# Mutating a nanobody against a Parcubacteria polymerase beta nucleotidyltransferase domain-containing protein

Target sequence: MLNLTEEQKTRLKVVAEKYSLKFVVAHGSYATGKEHKGSDLDIAVLGIKEIPFHKQLELHGDLANIFGDNEIRELDLKELNKTDALFRYLVVRDGVLLCGNNADYEEFKAYARRDFELSKDLFDLEELLVKKQNKLLHRAYA

Starting nanobody and first template, numbered sequentially along the chain: QVQLQESGGGLVQPGGSLRLSCAASGTSSISLAMGWYRQAPGKERELVASIYKDGGTSYAESVEGRFTISRDNVKNTLYLQMNSLKPEDTAMYYCRDYDTDSWGQGTQVTVSS

Predicted structure:
């Protein structure tokens, strides 16, 4: 389980403001308490705007100064503006808010859950259409 | 109960320099972090530079290489050395103590030819 010192909490607040982050969330094994030796520390962030790649590299470095990043425990950073629906859902299902506005995070959770449900319906329809097309293609070859 | 007072602002030409000071009173301990923010007319307040208790620093991209944050722990005073000033640096500059979430009243910096 991830527990932050007061110094880490303060440093994280400063970083969040530097990059205009709405919130910072731990997810994965450190959020659920199922971490083992060698587990990554999984951090997800949501910027007010999409964060350019070079800024994401700087952000990773600043977060590594807070949490560490090494061969024993790698720091994994994801910026939520560019992730798929399943990933966002998994983050909010298990996530622990480390820093940021709780109302912003609650709004994002509602969005992520609804977006995942819609995407699941579309995947189910796509699967049906692929099966139908495969039957037609099979008959064309036969 | 930390009280913060900024000083050192003024009118300066592009390319010039200023040194801002922030005197902190009402505390006996060194803050975990302090920072400088700025707010231009019609814009949101933005973080410019921060300094941690261990001396580590962080800067906004727009000022990196031009501004230097420092702290004198004996005088309990935070500084911002601003070099190579641009018109875009024109703003009210605020000091912040993160431990108490305290702000100063600000000092105006105007960069104009």
């Amino acid at each position: 389980m991830l527990n932050l010192t007061e110094e880490q909490k303060t440093r994280l607040k400063v970083v969040a403001e530097k990059y205009s982050l709405k919130f910072v969330v731990a997810h994965g094994s450190y959020a659920t308490g199922k971490e083992h030796k060698g587990s990554d520390l999984d951090i997800a962030v949501l910027g007010i705007k999409e964060i350019p790649f070079h800024k994401q590299l700087e952000l990773h470095g600043d977060l590594a100064n807070i949490f560490g990043d090494n061969e024993i425990r790698e720091l994994d950073l994801k910026e939520l503006n560019k992730t798929d629906a399943l990933f966002r859902y998994l983050v909010v299902r298990d996530g622990v808010l480390l820093c940021g506005n709780n109302a912003d995070y609650e709004e994002f959770k509602a969005y992520a859950r609804r977006d995942f449900e819609l995407s699941k319906d579309l995947f189910d329809l796509e699967e049906l259409l692929v099966k139908k097309q495969n039957k037609l293609l099979h008959r064309a070859y036969a | 109960q930390v009280q913060l007072q900024e000083s050192g602002g003024g009118l300066v030409q592009p390319g010039g320099s200023l040194r801002l000071s922030c005197a902190a009173s009402g505390t006996s301990s060194i803050s975990l972090a302090m920072g400088w923010y700025r707010q231009a007319p019609g814009k949101e307040r933005e973080l410019v530079a921060s300094i941690y208790k261990d001396g580590g620093t962080s800067y906004a991209e727009s000022v990196e290489g031009r501004f230097t944050i420092s702290r004198d722990n004996v005088k309990n005073t935070l500084y911002l050395q601003m070099n190579s000033l641009k018109p875009e640096d024109t703003a009210m500059y605020y000091c912040r103590d993160y431990d108490t979430d305290s702000w100063g009243q600000g000092t105006q910096v105007t960069v104009s030819s």

Every structure and outcome here reflects how a computer model sees the interface, and none comes from an experiment.

## Step 1: Asp54Trp, Ser58Asn, Tyr98His

The nanobody's Asp54 forms a salt bridge with target Arg11 and lies near target Glu7. Its Ser58 hydrogen-bonds to target Lys18, and its Tyr98 rests against target Lys13 and Val14. What happens when all three change?

Result: The variant scores far below the template, with no reliable pose. Losing the salt bridge may contribute, but the three effects cannot be separated.

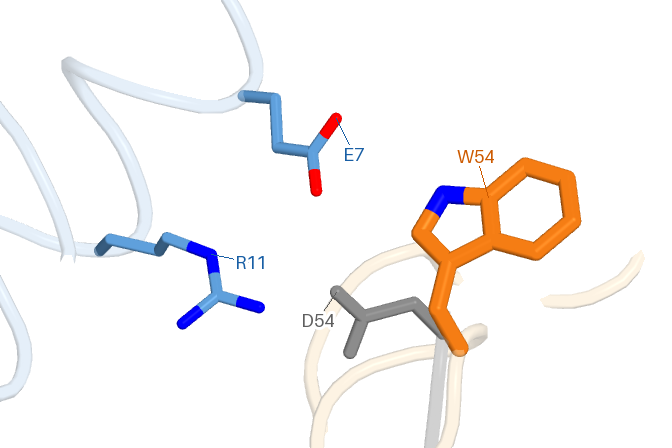
Asp54Trp overlaid on the template's pose near target Glu7 and Arg11, with the old side chain gray, the new one orange and target residues blue. These views use one predicted model apiece and draw its polar contacts as dashes; some don't hold up in repeat predictions, and the text doesn't count them.

## Step 2: Tyr52Arg, Tyr98Ile

Tyr52 in CDR2 lies against target Arg11 and Val14, and Tyr98 in CDR3 against target Lys13 and Val14. How do arginine and isoleucine compare?

Result: This pair scores far below the template and cannot be placed confidently. Both rings covering target Val14 are gone, and Arg52 may repel target Arg11.

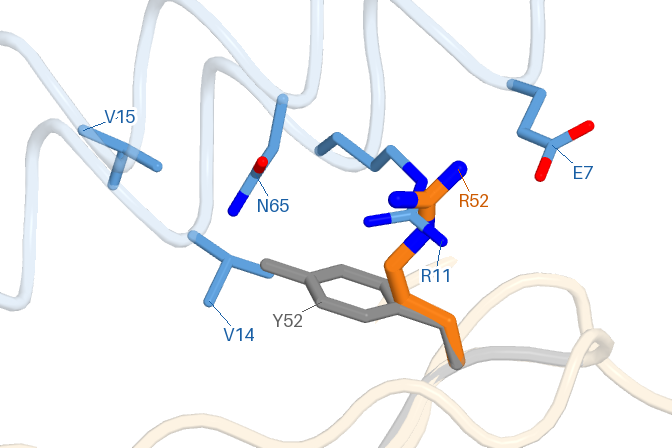
Tyr52Arg overlaid on the template's pose, with target Glu7, Arg11, Val14, Val15 and Asn65.

## Step 3: Leu32Val, Ser58Asn, Tyr59Trp

Leu32 in CDR1 contacts target Glu6 and Thr10. In CDR2, Ser58 hydrogen-bonds to target Lys18, which Tyr59 only grazes. What do these mutations do together?

Result: The variant scores above the template and replaces it. Val32 meets target Glu7 and Thr10, Asn58 both bonds to and lies against target Lys18, and Trp59 makes no lasting contact.

Elsewhere, Lys53 gains a salt bridge to target Glu7 and Tyr98 a backbone hydrogen bond to target Lys13. Two like-charge approaches disappear, as does Leu47's contact with target Lys18. The interface seems to settle more favorably, though no single mutation can take the credit.

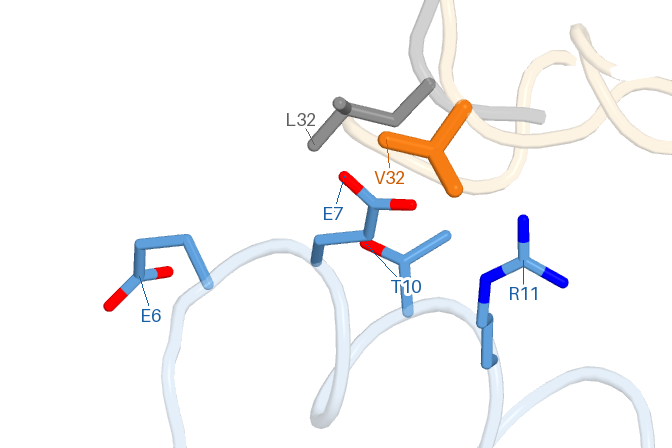
Leu32Val with target Glu6, Glu7, Thr10 and Arg11.

## Step 4: Val32Arg

Val32 sits against target Glu7 and Thr10. What does a long, positive side chain do here?

Result: It scores level with the template, which is kept. Arg32 also reaches target Glu6 but forms no salt bridge. Asp99 gains a hydrogen bond to target Thr10 while Lys53 loses its bridge to target Glu7, changes that may cancel.

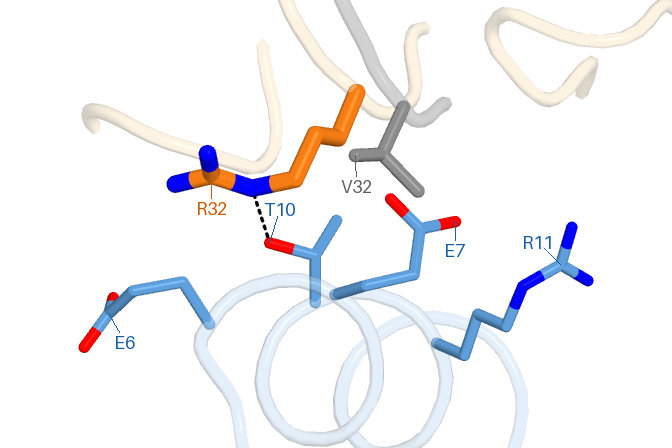
Val32Arg with target Glu6, Glu7, Thr10 and Arg11.

## Step 5: Tyr98Phe

Tyr98 makes a backbone hydrogen bond to target Lys13 and covers target Val14. Does removing its hydroxyl matter?

Result: Scoring above the template, this variant becomes the new one. Phe98 makes the same contacts, so they do not explain the gain. A fully nonpolar ring may better suit the hydrophobic surface around target Val14.

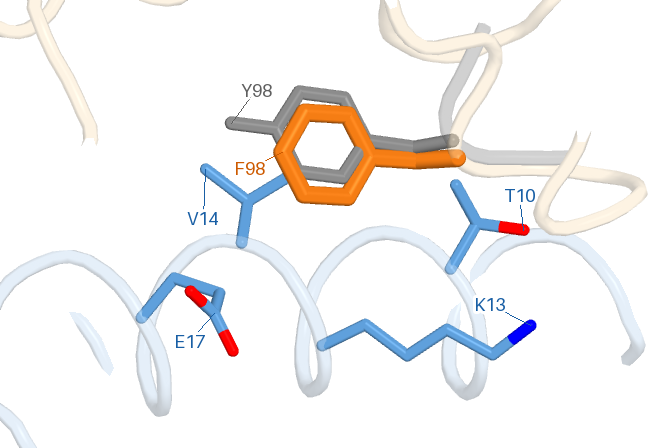
Tyr98Phe with target Thr10, Lys13, Val14 and Glu17.

## Step 6: Val32Asn, Asn58Ser

Val32 touches target Glu7 and Thr10, while Asn58 bonds to and lies along target Lys18. How does the design fare with asparagine at 32 and serine back at 58?

Result: It scores about even with the template, which stays. Asn32 keeps valine's contacts, but Ser58 only brushes target Lys18. Asp99 again gains its hydrogen bond and Lys53 loses its bridge. A benefit at one position could be masking a cost at the other.

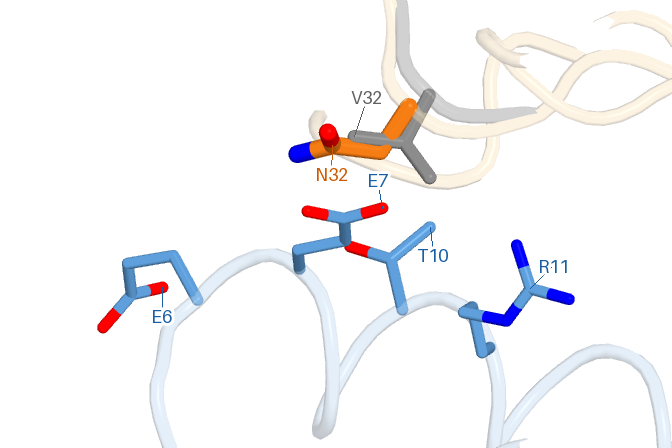
Val32Asn with target Glu6, Glu7, Thr10 and Arg11.

## Step 7: Ser50Arg, Asp54Ser

In CDR2, Ser50 skims target Val14 and Asp54 pairs with target Arg11. What follows from adding a positive charge and removing a negative one?

Result: The design scores far below the template and has no dependable pose. Serine cannot form the salt bridge, and arginine may crowd target Val14.

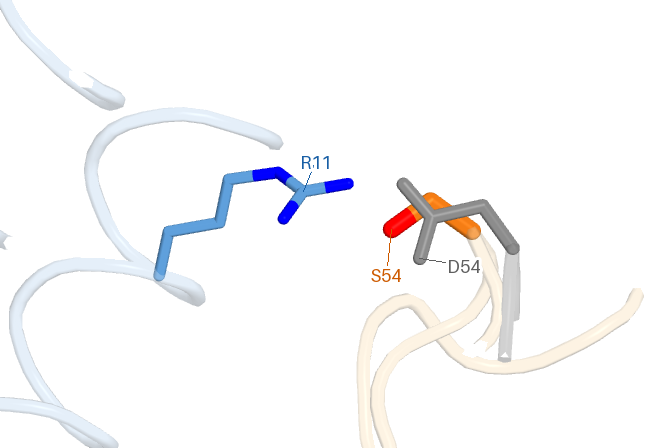
Asp54Ser overlaid on the template's pose beside target Arg11.

## Step 8: Asn58Glu

Asn58 hydrogen-bonds to target Lys18 and rests against it. How does glutamate behave opposite this lysine?

Result: Glutamate scores below the template, and the nanobody takes a different pose, with Glu58 against target Glu6 and Lys9. The salt bridge one might expect with target Lys18 never appears, suggesting that opposite charges alone do not ensure a fit.

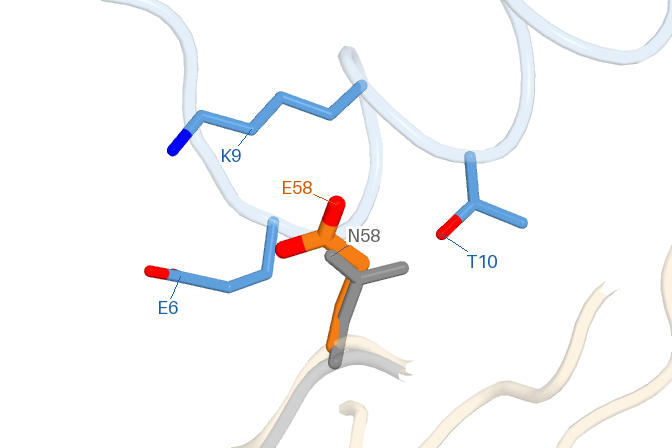
Asn58Glu with target Glu6, Lys9 and Thr10, the old binder overlaid on the new pose.

## Step 9: Arg96Lys, Phe98Gly, Asp99Thr

In CDR3, Arg96 forms a salt bridge with target Glu17, and Phe98 engages target Lys13 and Val14. Asp99 lightly touches target Thr10 and Lys13. What comes of changing all three?

Result: No credible pose emerges, and the variant scores far below the template. Glycine removes the ring and may loosen the loop, while lysine may not reproduce arginine's bonding geometry.

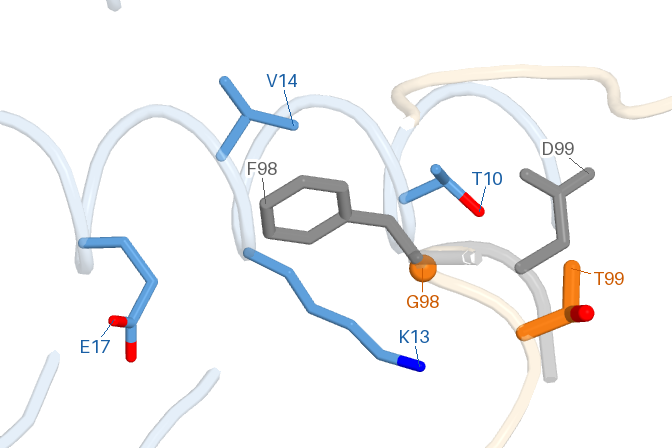
Phe98Gly and Asp99Thr overlaid on the template's pose, with target Thr10, Lys13, Val14 and Glu17.

## Step 10: Lys53Glu, Phe98Tyr, Asp101Asn

Lys53 forms a salt bridge with target Glu7, and Asp101 in CDR3 forms one with target Lys13. Phe98 contacts target Lys13 and Val14. How does this combination compare?

Result: It scores far below the template. Glu53 puts negative charge near target Glu7, Asn101 has no stable contact, and Tyr98 keeps the ring's contacts. Step 5 suggests tyrosine costs something, and the charge changes probably add to that.

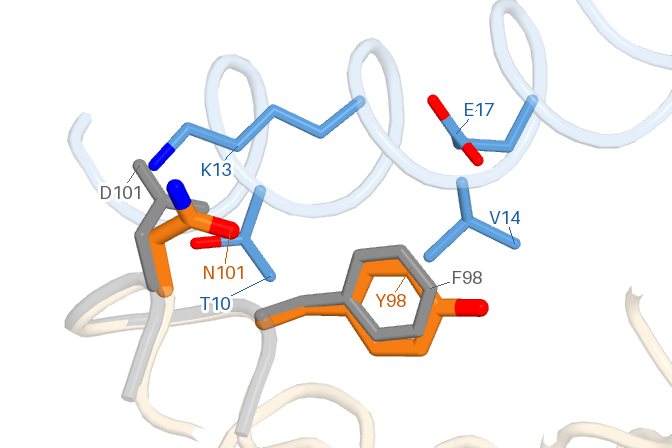
Phe98Tyr and Asp101Asn with target Thr10, Lys13, Val14 and Glu17.

## Step 11: Ala33Thr, Tyr52Arg

Ala33 in CDR1 grazes target Thr10 and Val14, while Tyr52 leans on target Arg11 and Val14. What is the effect of threonine and arginine?

Result: The pair scores far below the template, with its pose unresolved. Tyr52Arg also featured in step 2, which casts suspicion on it without isolating it.

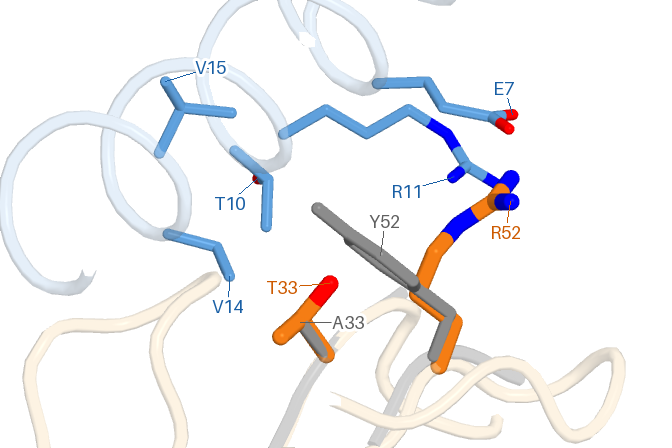
Tyr52Arg and Ala33Thr overlaid on the template's pose, with target Glu7, Thr10, Arg11, Val14 and Val15.

## Step 12: Lys53His, Asn58Met, Phe98Gln

Lys53 pairs with target Glu7, Asn58 bonds to target Lys18, and Phe98 meets target Lys13 and Val14. Where do these replacements leave the design?

Result: It scores far below the template despite several new contacts. His53 hydrogen-bonds to target Glu7, and Met58 spreads over target Val14, Val15, Lys18 and Asp62. Leu47 regains target Lys18, and Asp99 bonds to target Thr10. However, Gln98 makes only glancing contacts and Met58 offers no hydrogen bond, losses that may outweigh the additions.

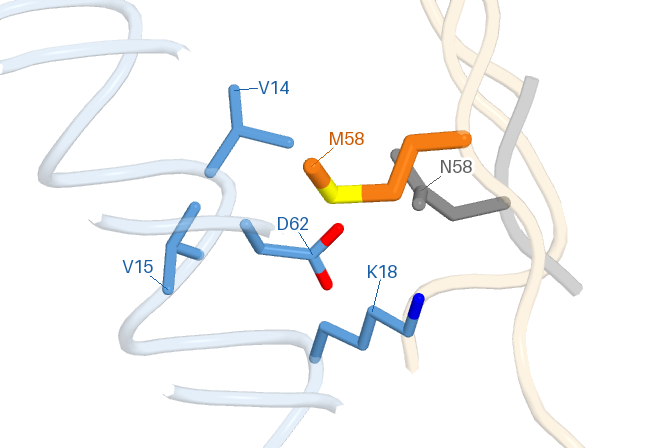
Asn58Met with target Val14, Val15, Lys18 and Asp62.

## Step 13: Asp54Leu, Asp101Glu

Asp54 and Asp101 form salt bridges with target Arg11 and Lys13, respectively. What if one turns hydrophobic and the other grows longer?

Result: Lacking a trustworthy pose, the variant scores far below the template. Leucine cannot pair with target Arg11. Glu101 keeps its charge, and its own effect is unknown.

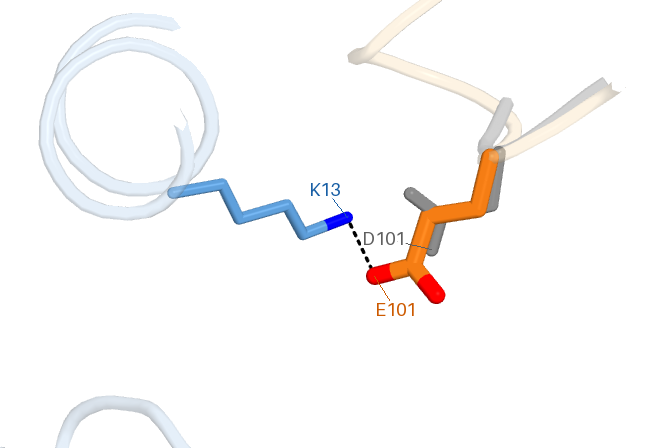
Asp101Glu beside target Lys13.

## Step 14: Val32Asp, Tyr52Gln, Asp101Tyr

Val32 contacts target Glu7 and Thr10, Tyr52 covers target Arg11 and Val14, and Asp101 pairs with target Lys13. How do these three mutations fare?

Result: Together they score far below the template, leaving the pose uncertain. Asp32 may repel target Glu7, while the other two remove a packing ring and a salt bridge.

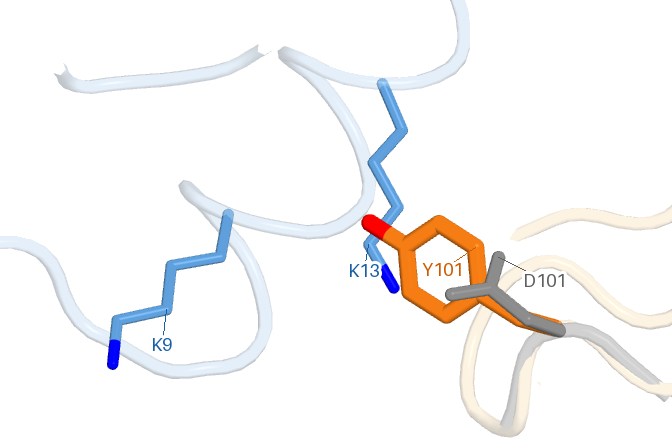
Asp101Tyr overlaid on the template's pose, with target Lys9 and Lys13.

## Step 15: Asn58Lys, Asp99Glu, Asp101Ser

Asn58 bonds to target Lys18, Asp99 skims target Thr10 and Lys13, and Asp101 pairs with target Lys13. What does this shift toward positive charge do?

Result: The variant scores far below the template and finds no convincing pose. Lys58 would face another lysine, and Ser101 cannot balance the charge of target Lys13, so either could contribute.

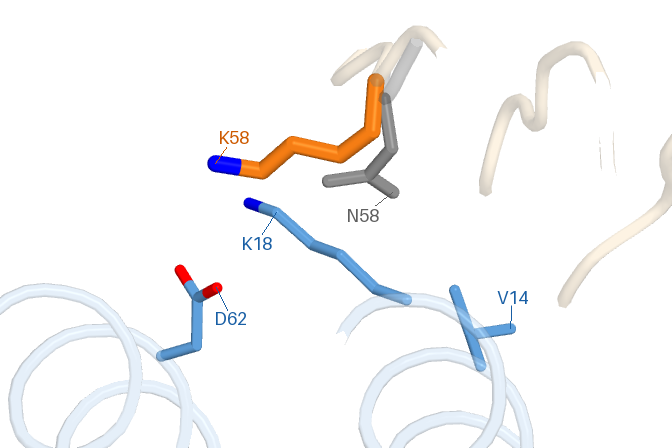
Asn58Lys overlaid on the template's pose, with target Val14, Lys18 and Asp62.

## Step 16: Asn58Asp, Phe98Ile, Asp99Ser

Asn58 meets target Lys18, Phe98 engages target Lys13 and Val14, and Asp99 brushes target Thr10 and Lys13. How do aspartate, isoleucine and serine compare?

Result: This set scores far below the template and cannot be positioned reliably. Branched isoleucine may substitute poorly for a flat ring, and an acid at 58 was already unfavorable in step 8.

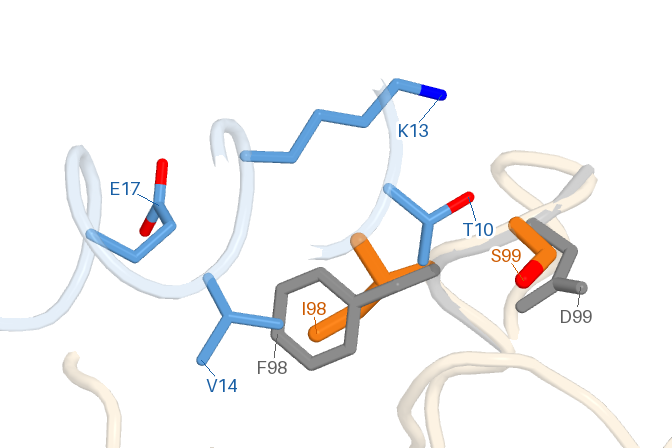
Phe98Ile and Asp99Ser overlaid on the template's pose, with target Thr10, Lys13, Val14 and Glu17.

## Step 17: Val32Asn, Trp59Tyr

Val32 rests on target Glu7 and Thr10, while Trp59 has no lasting contact with the target. What happens with asparagine at 32 and tyrosine back at 59?

Result: The pair scores above the template and takes its place. Asn32 keeps the same neighbors, and Tyr59 makes no stable contact. Asp99 gains the hydrogen bond to target Thr10, and Lys53 loses its bridge to target Glu7. That exchange also accompanied the level outcomes of steps 4 and 6, so it does not explain the gain. Compared with step 6, keeping Asn58, restoring Tyr59 or both may make the difference.

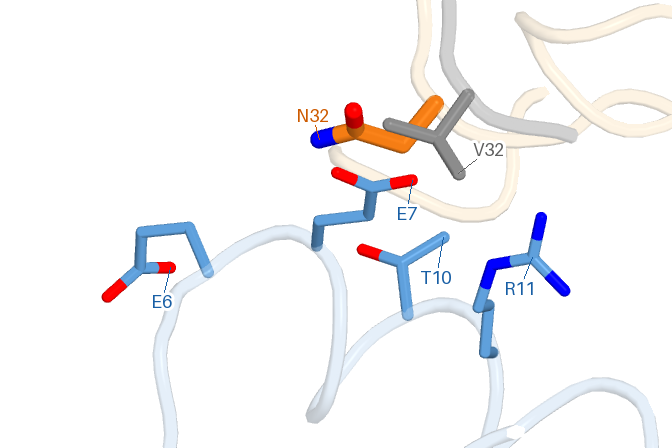
Val32Asn with target Glu6, Glu7, Thr10 and Arg11.

## Step 18: Ser50Lys, Asp101Gly

Ser50 lightly touches target Val14, and Asp101 pairs with target Lys13. What do lysine and glycine do here?

Result: The variant scores far below the template, without a reliable pose. Lysine may be too large beside target Val14, and glycine gives up the salt bridge.

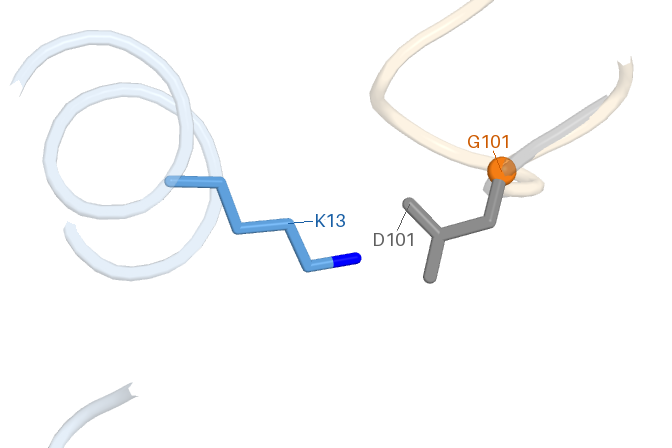
Asp101Gly overlaid on the template's pose beside target Lys13.

## What this target wants from a binder

The best design comes from step 17. It carries Leu32Asn, Ser58Asn and Tyr98Phe relative to the start, scores far above it, and has a confidently predicted interface.

Final sequence: QVQLQESGGGLVQPGGSLRLSCAASGTSSISNAMGWYRQAPGKERELVASIYKDGGTNYAESVEGRFTISRDNVKNTLYLQMNSLKPEDTAMYYCRDFDTDSWGQGTQVTVSS

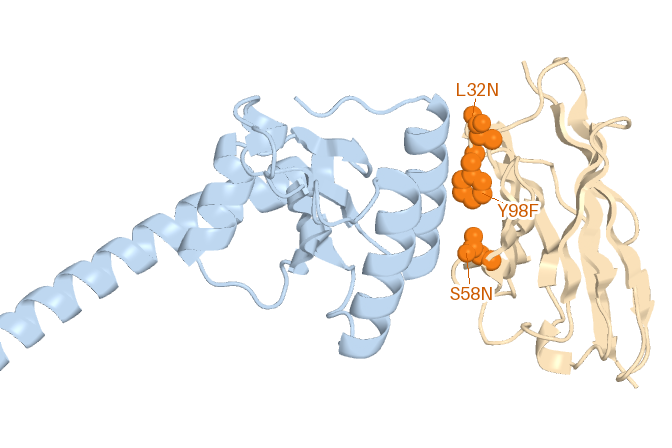
The whole final complex, with the target pale blue, the binder pale orange and side chains that differ from the start as orange spheres.

The predictions favor covering the target's helical surface around Val14 with two aromatic rings, the binder's Tyr52 and Phe98. The preference for phenylalanine over tyrosine at 98 is the only gain traced to a single mutation.

Around this patch, they favor matched charges: binder Asp54 with target Arg11, Arg96 with target Glu17, Asp101 with target Lys13, and Glu61 with target Lys55. Hydrogen bonds join binder Tyr37 to target Glu17, Asp99 to target Thr10, and the neutral amide of Asn58 to target Lys18. Binder position 32 is more tolerant, accommodating valine, asparagine or arginine, and the salt bridge from Lys53 appears dispensable.

The predictions argue against nonaromatic residues at binder positions 52 and 98, loss of the acids at 54 and 101, long positive side chains at 50, charge at 58, and acids facing target Glu7. Apart from Asn58Glu, these warnings rest on combined mutations, so each one alone is tentative.